The target was a DUF3108 domain-containing protein from Massilia, and the binder was a nanobody, a single small antibody domain that makes contact mainly through three loops, CDR1 to CDR3. The site posed a mixed chemical problem. Its strands offered small and greasy side chains (alanine, valine, leucine), but arginines stood among them, a few acids sat nearby, and parts of the backbone were open to hydrogen bonds. A good binder had to cover the greasy patches without stranding those charges or leaving the backbone unpaired. Everything below, structures and outcomes alike, was computed by a structural model, so the effects are plausible but have not been tested in the laboratory.

Target sequence: MAEPPPPETEGDVATTRVPNTYRVTPPPSGRIDYRLTRSAPGGAPQDAGQASMAWRSDGNRYTVALDGVLGTLASDGRVDDAGIAPDRARRAVGTGQATTTFDRAAGTIMRAQGGADQLVPGSQDPASLLLQLAGIGLGDARQVKDELEFWVGGAGGAGVERYQVLGPERIETGAGPLDTVRLARMAEHGAPLLELWLAPQHAWMPVQLRLTDADGTVSTQTLAAIAIEAVQEE

Starting nanobody: QVQLQESGGGLVQAGGSLRLSCAASGYFSFLYPSGWYRQAPGKEREFVAAITIIGSTNYADSVKGRFTISRDNAKNTVYLQMNSLKPEDTAVYYCAASDGLDDVFDYWGQGTQVTVSS

Modelled complex:
């Protein structure tokens, strides 16, 4: 007699499942300078200075640094079969820093304040995720559809982040109009709303980022200048 | 290929001030660690100041309180503000930059002369 299938667990908790991995081609090294604007709730955008992103990749290892709407972040690590694979993420906190460590031998993501989370293939930090998203577009643009899921080691620990692909959008930038694909992070109650505009013309890099705080303050960084290393075909 | 170009050196009286600048070309970014070193004739190159990827600063004891390293990401430039200059600060000053996230500097400028007269 065949055994009955095991019963499903209570509530079928979807948020406990490990996200799938993607085909990732790391982007070439480069930098983006952004113009930063900020609006109070209901107000017009005001110039708020500058933001920037810089990244390096040699196909085996990467670094990335950000200063902008996500704060001052840095990440370094390797590239593996699941794409960008952080070893260390750093975030400026007051006058110091918080470090998240991805210990692949132990299979853990070590929080700056103590404690650990599971490390799975394709795990990201908030900075490396931008390279991973670009790499998904470069790996196979057909992947940039519907919803993308990531295991992300963030400030409060690791968890699933889901990004809804909202579709093509032409935006104005300091370098003229660009065709983009807009993504929005699906927000938990009380979490800030994050939107990203990836540009296929620029290695799928995020040419615009917008953060809407819980109080309604909107900070937007939009491409002013970009330089990407030319790919050698030899 | 990374090209670093220092400027702002010159002759100054003791007690005076200078600001050195270092500009980088191409896709290079001073979001990565950078710093300043100096070399007086007949002496080894010595550390002066550095700024980390997070924006933290370090200084040699001989310059603390007088020199300030800073960066301007919009201009992709790092600066060394030198105040209360002493004859002992006379040297060629070199901009240094990293291709990674640590303070291991792989790229160097040509140097700019600073001469402090008594």
């Amino acid at each position: 007699m065949a055994e009955p299938p095991p019963p499903e667990t209570e509530g079928d908790v979807a948020t406990t499942r490990v996200p799938n991995t993607y085909r990732v081609t790391p982007p070439p090294s480069g930098r983006i300078d952004y113009r930063l604007t900020r609006s109070a709730p209901g107000g017009a955008p005001q110039d708020a200075g500058q933001a920037s992103m810089a990244w390096r990749s040699d196909g085996n290892r990467y670094t990335v640094a950000l200063d902008g709407v996500l704060g001052t972040l840095a990440s370094d690590g390797r590239v593996d079969d699941a794409g960008i694979a952080p070893d260390r993420a750093r975030r400026a906190v007051g006058t110091g820093q918080a470090t998240t460590t991805f210990d692949r031998a132990a299979g853990t993501i070590m929080r700056a304040q103590g404690g650990a989370d599971q490390l799975v293939p394709g795990s990201q930090d908030p900075a490396s995720l931008l390279l991973q998203l670009a790499g998904i577009g470069l790996g196979d643009a057909r992947q940039v559809k519907d919803e993308l899921e990531f295991w992300v080691g963030g400030a409060g620990g690791a968890g699933v982040e889901r990004y809804q692909v909202l579709g093509p959008e032409r935006i104005e930038t300091g370098a003229g109009p660009l065709d983009t694909v807009r993504l929005a992070r699906m927000a938990e109650h009380g979490a800030p709303l994050l939107e990203l505009w990836l540009a296929p013309q620029h290695a799928w890099m995020p040419v615009q980022l917008r953060l809407t705080d819980a109080d309604g303050t909107v900070s937007t960084q939009t491409l002013a200048a970009i330089a990407i290393e030319a790919v050698q075909e030899e | 290929q990374v090209q670093l170009q220092e400027s702002g050196g010159g002759l100054v009286q003791a007690g005076g001030s200078l600001r050195l600048s270092c500009a980088a070309s191409g896709y290079f970014s001073f979001l990565y660690p950078s710093g300043w070193y100096r070399q007086a004739p007949g002496k080894e190159r010595e550390f002066v100041a550095a700024i980390t990827i997070i924006g933290s600063t370090n200084y040699a004891d001989s310059v603390k309180g007088r020199f300030t390293i800073s960066r301007d990401n919009a201009k992709n430039t790092v600066y060394l503000q030198m105040n209360s200059l002493k004859p002992e600060d006379t040297a060629v000053y070199y901009c240094a930059a990293s291709d990674g996230l640590d303070d291991v500097f792989d790229y160097w400028g040509q140097g700019t002369q600073v001469t402090v007269s008594s």

Residues are numbered sequentially along each chain. In the starting pose, the binder's Tyr27, Leu31 and Tyr32 (CDR1) covered the target from Ser29 to Thr63 and out to Glu229. Ile53 and Ile54 (CDR2) lay against target Ala65, Ala74, Ala92 and Gln97. In CDR3, Asp99 formed a salt bridge with target Arg56, and Leu101 sat over Thr63 and the stretch from Ala74 to Asp76.

## Round 1: Tyr27→Phe + Ser98→Phe

With Tyr27→Phe + Ser98→Phe made in this binder, predicted binding went down. Tyr27 had rested against target Ser29, Gly30, Arg56, Ala227 and Glu229, while Ser98 only grazed Arg56. With both edits in place, the model gave no trustworthy pose, so the new contacts could not be read. The added bulk at 98 may have been hard to fit, but the pair could not be separated. The starting design remained the best design so far.

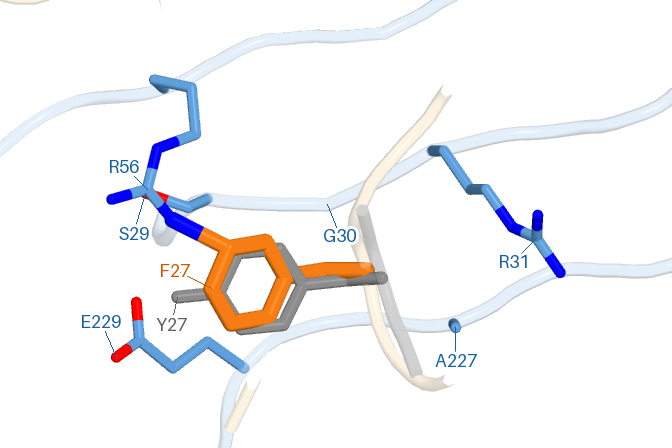
Tyr27→Phe in close-up, with the old side chain gray, the new one orange, and target residues including Ser29, Arg56 and Glu229 blue. The close-ups each come from a single predicted structure, whose polar contacts are dashed; a bond that most other predictions lack is treated as absent in the text.

## Round 2: Phe28→Thr + Leu101→Phe

Swapping in Phe28→Thr + Leu101→Phe left a much weaker binder, by prediction. Phe28 had leaned on target Arg56. Leu101 had touched Thr63, Ala74, Ser75 and Asp76, and its backbone had hydrogen-bonded to Arg90. The edited pair had no reliable placement. One edit removed an aromatic ring and the other put a larger side chain into a well-used spot; either could have contributed. The starting design was kept.

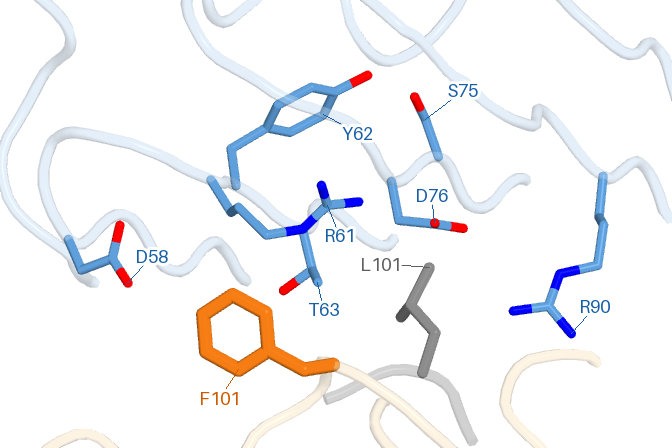
Leu101→Phe, with the variant laid onto the earlier design's pose, near target Thr63, Ser75, Asp76 and Arg90.

## Round 3: Tyr27→Phe + Ile53→Leu

Tyr27→Phe + Ile53→Leu appeared to improve binding to the target, according to the model. Phe27 kept target Ser29, Gly30, Ala227 and Glu229, gave up Arg56 and reached Ile228. Leu53 traded Ala65 for Thr72, Leu73 and Arg90 while holding Ala74. Nearby, Tyr32 also met Ala74, and its side chain exchanged a hydrogen bond to the backbone of Ala54 for one to that of Ser75. The greasy Leu53 seemed to suit its new neighbors, though the edits came together. This version, with Phe27 and Leu53, became the best design so far.

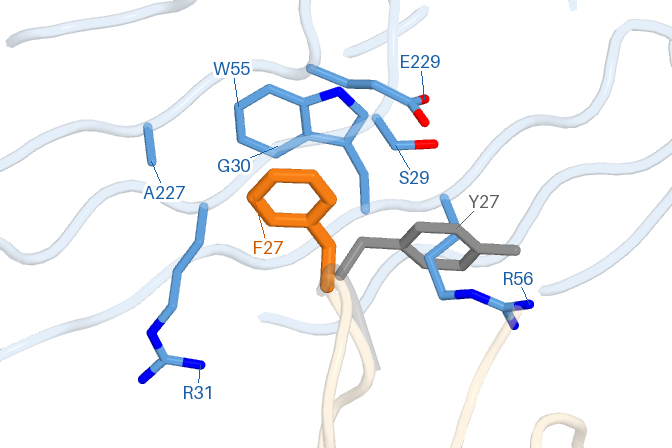
Tyr27→Phe, with the old binder laid onto the new pose, near target Ser29, Gly30, Ala227 and Glu229.

## Round 4: Gly100→Glu

Looking at Gly100→Glu, the predicted binding verdict was strongly unfavorable. Gly100 had come only lightly near target Asp76, and Glu100 found no lasting partner on the target. The salt bridge between the binder's Asp103 and target Arg90 also disappeared. Glycine has no side chain, so adding a sizeable one probably disturbed this part of CDR3. The edit was dropped, and the round 3 design stayed in place.

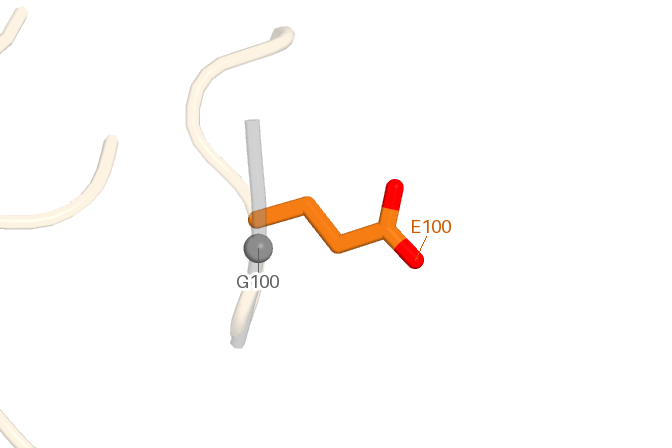
Gly100→Glu, with the old binder laid onto the new pose; no target residue lies close enough to be drawn.

## Round 5: Tyr32→Ala + Leu53→Met

With Tyr32→Ala + Leu53→Met in this binder, binding was expected to go down. Tyr32 had covered target Thr63, Ala65 and Ala74, and its side chain had hydrogen-bonded to the backbone of Val64 and Ser75. Ala32 kept none of this. Met53 held only Ala74, losing Thr72, Leu73 and Arg90. Leu101 gained Ser75 and Asp76, but the Asp103–Arg90 salt bridge was lost. Alanine is probably too small to replace tyrosine here, and it cannot make the side-chain hydrogen bonds. The best design so far was unchanged.

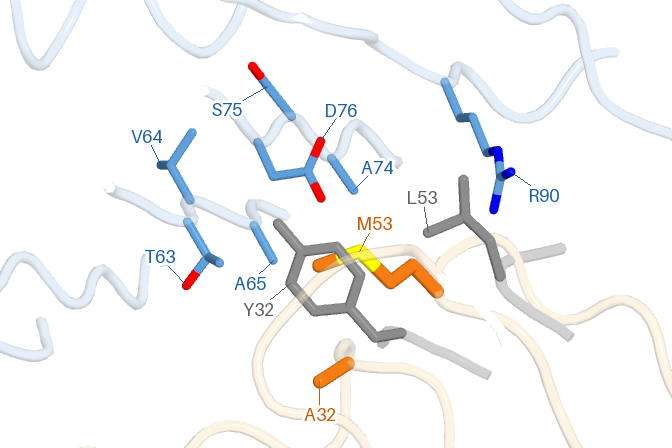
Tyr32→Ala and Leu53→Met near target Thr63, Val64, Ala74, Ser75 and Arg90.

## Round 6: Phe27→Tyr + Tyr32→Asn + Gly100→Gln + Asp102→Trp

Swapping in Phe27→Tyr + Tyr32→Asn + Gly100→Gln + Asp102→Trp gave what was predicted to be a far weaker binder. Phe27 and Tyr32 had both been major contacts, whereas Gly100 and Asp102 had merely skimmed target Asp76 and Arg88. No dependable pose emerged for the four edits. Asn32 lacks the aromatic ring that had covered Thr63 and Ala65, which may have hurt, but the blame could not be divided. The round 3 design was retained.

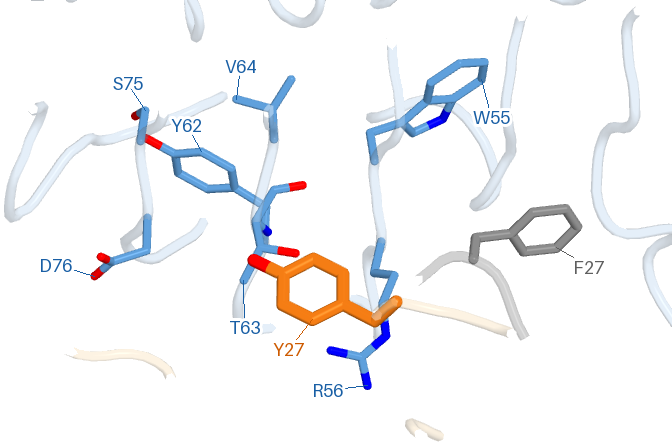
Phe27→Tyr, with the variant laid onto the earlier design's pose, near target Trp55, Arg56, Thr63 and Val64.

## Round 7: Phe27→Thr + Leu101→Gln

Phe27→Thr + Leu101→Gln appeared to impair binding to the target, in the model's estimate. Thr27 kept Gly30, Ala227, Ile228 and Glu229 and even added hydrogen bonds to target Arg56 and Glu229. Gln101, however, made only slight contact with Asp76 and Arg88, where Leu101 had covered Ala74, Arg88, Ala89 and Arg90 and used its backbone to bond Asp76 and Arg90. The whole pose shifted, and Tyr32 lost its hydrogen bonds to the target backbone. Polar Gln101 was probably a poor stand-in for a greasy leucine. Neither edit was carried forward.

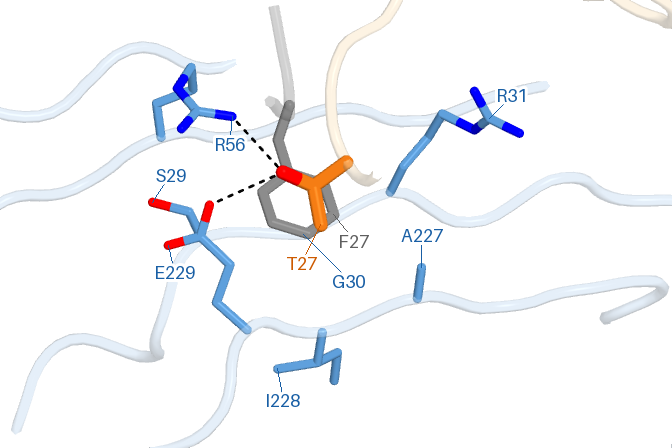
Phe27→Thr near target Gly30, Arg56, Ala227, Ile228 and Glu229.

## Round 8: Phe28→Asp + Ile54→Phe

Looking at Phe28→Asp + Ile54→Phe, the computed binding verdict was heavily unfavorable. Phe28 had made only glancing contact with target Arg31 and Arg56, while Ile54 had sat against Ala92, Gly96 and Gln97. The edited binder could not be placed with confidence. An acid near two arginines might have been expected to help, so charge does not explain the result; the larger ring at 54 may have been too bulky. The round 3 design held its place.

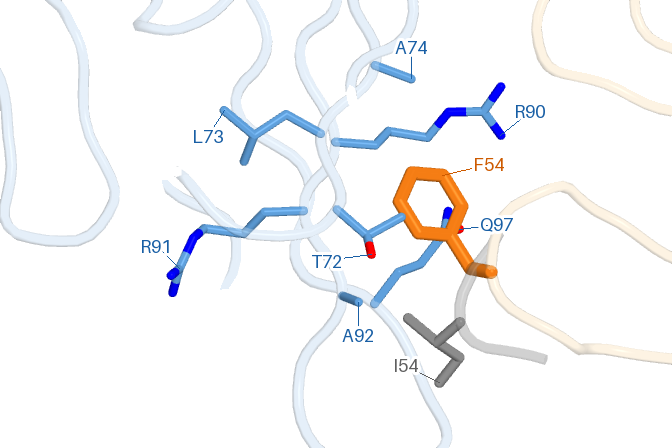
Ile54→Phe near target Leu73, Arg91, Ala92 and Gln97.

## Round 9: Ile54→Ser

With Ile54→Ser made in this binder, predicted binding went up. Ser54 gave up Gln97 but stayed against target Ala92 and Gly96, and its side chain gained a hydrogen bond to the backbone of Thr95. The side chain of Ser56 gained one to the same backbone. Leu53 exchanged Ala74 for Arg91, and a hydrogen bond from the backbone of Asn73 to Arg31 was lost. A small polar side chain seemed to suit this spot because it could pair with exposed backbone. As the only edit, it accounted for the gain, and Ser54 joined the best design so far.

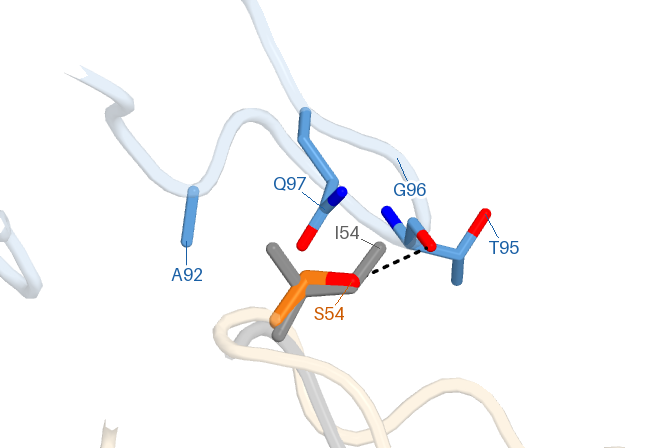
Ile54→Ser near target Ala92, Thr95, Gly96 and Gln97.

## Round 10: Ser56→Phe + Asp99→Tyr

Swapping in Ser56→Phe + Asp99→Tyr produced a much weaker binder, the model predicted. Ser56 had held the backbone of target Thr95 through its side chain, and Asp99 had formed a salt bridge with Arg56 while resting on Thr63. The pair yielded no pose worth trusting. Phenylalanine cannot make the side-chain hydrogen bond that serine made, a likely part of the loss. The round 9 design carried on.

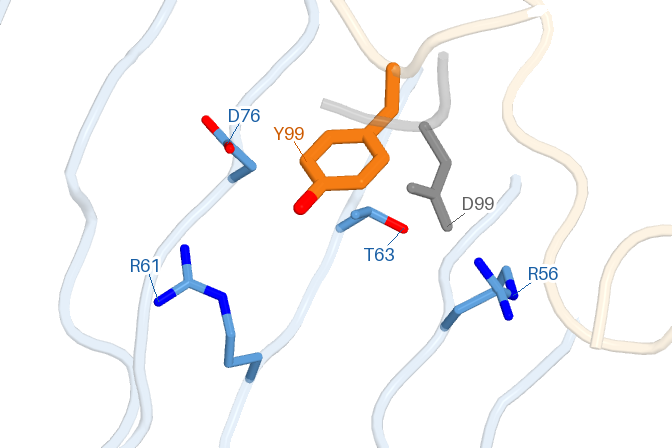
Asp99→Tyr, with the variant laid onto the earlier design's pose, near target Arg56, Arg61, Thr63 and Asp76.

## Round 11: Leu53→Phe + Gly100→Asp + Leu101→Tyr + Tyr107→Phe

Leu53→Phe + Gly100→Asp + Leu101→Tyr + Tyr107→Phe appeared to impair binding to the target severely, again by prediction. Some contacts looked better: Phe53 added Ala74 and Ala92 to its neighbors, and Asp100 formed a salt bridge with target Arg88. But Tyr101 kept only Arg90, losing Ala74, Arg88, Ala89 and its backbone hydrogen bond. Phe107 touched nothing steadily, and Ser54 lost Ala92. Tyrosine, larger and more polar than leucine, may have fitted poorly at 101. New contacts did not guarantee a better design, and the round 9 version stayed.

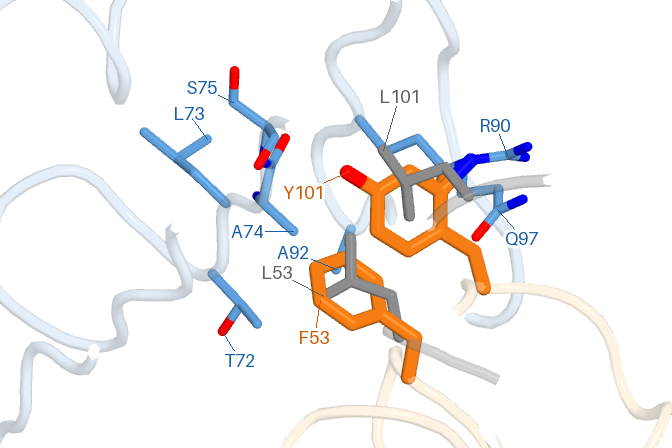
Leu53→Phe and Leu101→Tyr near target Thr72, Leu73, Ala74, Arg90 and Ala92.

## Round 12: Phe28→Glu + Ser29→Gly

Looking at Phe28→Glu + Ser29→Gly, the modelled binding verdict was very unfavorable. Phe28 had just brushed target Arg31 and Arg56, and Ser29 had done the same with Ala54 and Ala65. The edited loop could not be positioned reliably. Such light contacts do not explain so large a loss, and the two edits could not be told apart. The round 9 design was kept.

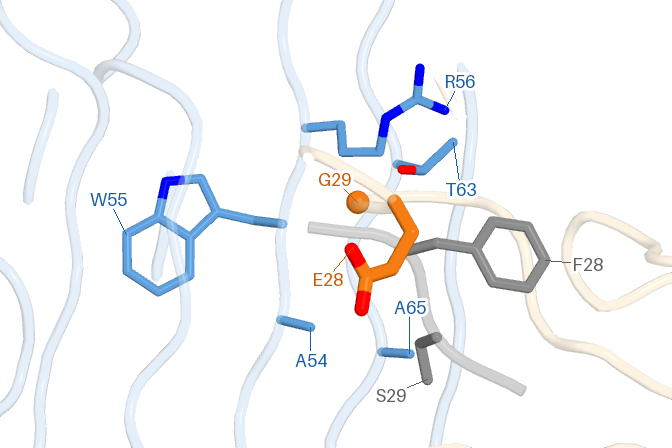
Phe28→Glu and Ser29→Gly, with the variant laid onto the earlier design's pose, near target Ala54, Arg56 and Ala65.

## Round 13: Phe28→Tyr + Thr52→Asp + Asp99→Glu + Tyr107→Gly

With Phe28→Tyr + Thr52→Asp + Asp99→Glu + Tyr107→Gly in this binder, binding was predicted to go up. Asp52 settled against target Gln97, which Thr52 had hardly met. Tyr28 still touched Arg56 lightly, Glu99 lost the salt bridge with Arg56, and Gly107 had no steady contact. Elsewhere, Leu31 gained Thr72 and Leu101 gained Ser75. Polar Asp52 beside polar Gln97 was a plausible help, but no single edit could be credited. All four entered the best design so far.

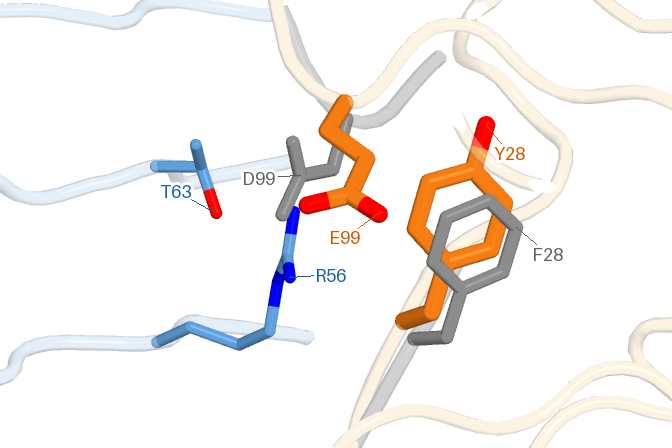
Phe28→Tyr and Asp99→Glu near target Arg56 and Thr63.

## Round 14: Tyr28→Val

Swapping in Tyr28→Val made for a far weaker binder, at least as predicted. Tyr28 had only a faint contact with target Arg56, and the valine version gave no dependable pose. Valine lacks an aromatic ring, which may matter here, yet the old contact was too slight to explain the size of the drop. Tyr28 stayed.

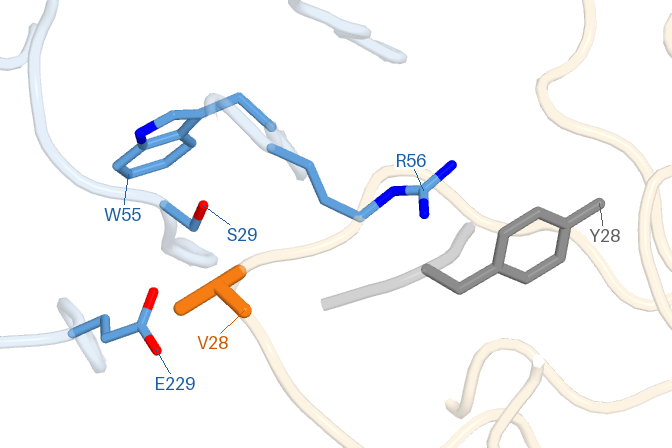
Tyr28→Val, with the variant laid onto the earlier design's pose, near target Ser29, Trp55, Arg56 and Glu229.

## Round 15: Tyr32→Phe + Leu53→Glu

Tyr32→Phe + Leu53→Glu appeared to impair binding to the target badly, in the model's view. Phe32 still covered Thr63 and Ala65 and added Ala54, Trp55, Arg56 and Val64, but it lost Ala74 and the hydrogen bonds to the backbone of Val64 and Ser75. Glu53 formed a salt bridge with target Arg90 but lost Thr72, Leu73 and Arg91. The pose shifted, and Leu31 moved off Thr72. Phenylalanine lacks tyrosine's hydroxyl, so it could not replace those hydrogen bonds. The round 13 design remained ahead.

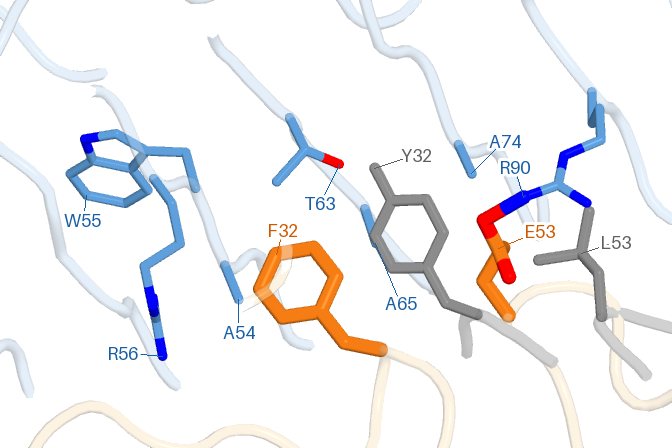
Tyr32→Phe and Leu53→Glu near target Arg56, Thr63, Ala65, Ala74 and Arg90.

## The best design overall

The round 13 design finished as the overall best, with predicted binding far better than the start and a confidently modelled interface. It carried Phe27, Tyr28, Asp52, Leu53, Ser54, Glu99 and Gly107.

Final nanobody: QVQLQESGGGLVQAGGSLRLSCAASGFYSFLYPSGWYRQAPGKEREFVAAIDLSGSTNYADSVKGRFTISRDNAKNTVYLQMNSLKPEDTAVYYCAASEGLDDVFDGWGQGTQVTVSS

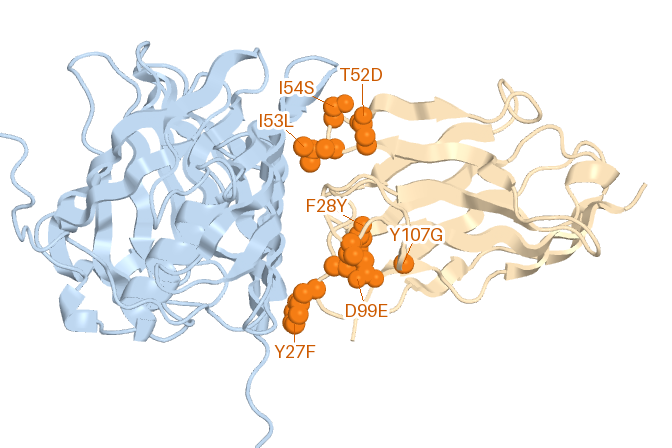
The whole final complex, with the target pale blue, the binder pale orange, and the side chains that differ from the start shown as orange spheres.

## What this target wants from a binder

The predictions favored a greasy core edged with small polar groups. Leu31, Leu53 and Leu101 covered the target between Ala65 and Arg90. Every replacement tried for Leu53 or Leu101 in the improved designs lost, though always alongside other edits. Phe27 suited the patch around Gly30 and Ala227, but its own share of the gain was never isolated.

Tyr32 was best left alone: alanine, asparagine and phenylalanine all lost there, each in company, and only tyrosine combined an aromatic ring with hydrogen bonds to the target backbone. At position 28 an aromatic side chain was favored, and the valine edit, tested alone, supported this even though the contacts did not show why.

Near target Thr95, small polar side chains were preferred. Ser54 earned its place on its own, and Ser56 made a matching hydrogen bond. Asp103, never edited, paired with target Arg90, while Asp52 met Gln97.

The clearest thing to avoid was a side chain at Gly100: glutamate failed alone, and glutamine and aspartate failed in groups. Bulk at 54 or 56 also looked risky. Finally, a new salt bridge was no promise of success, since those gained at positions 53 and 100 came with predicted losses overall.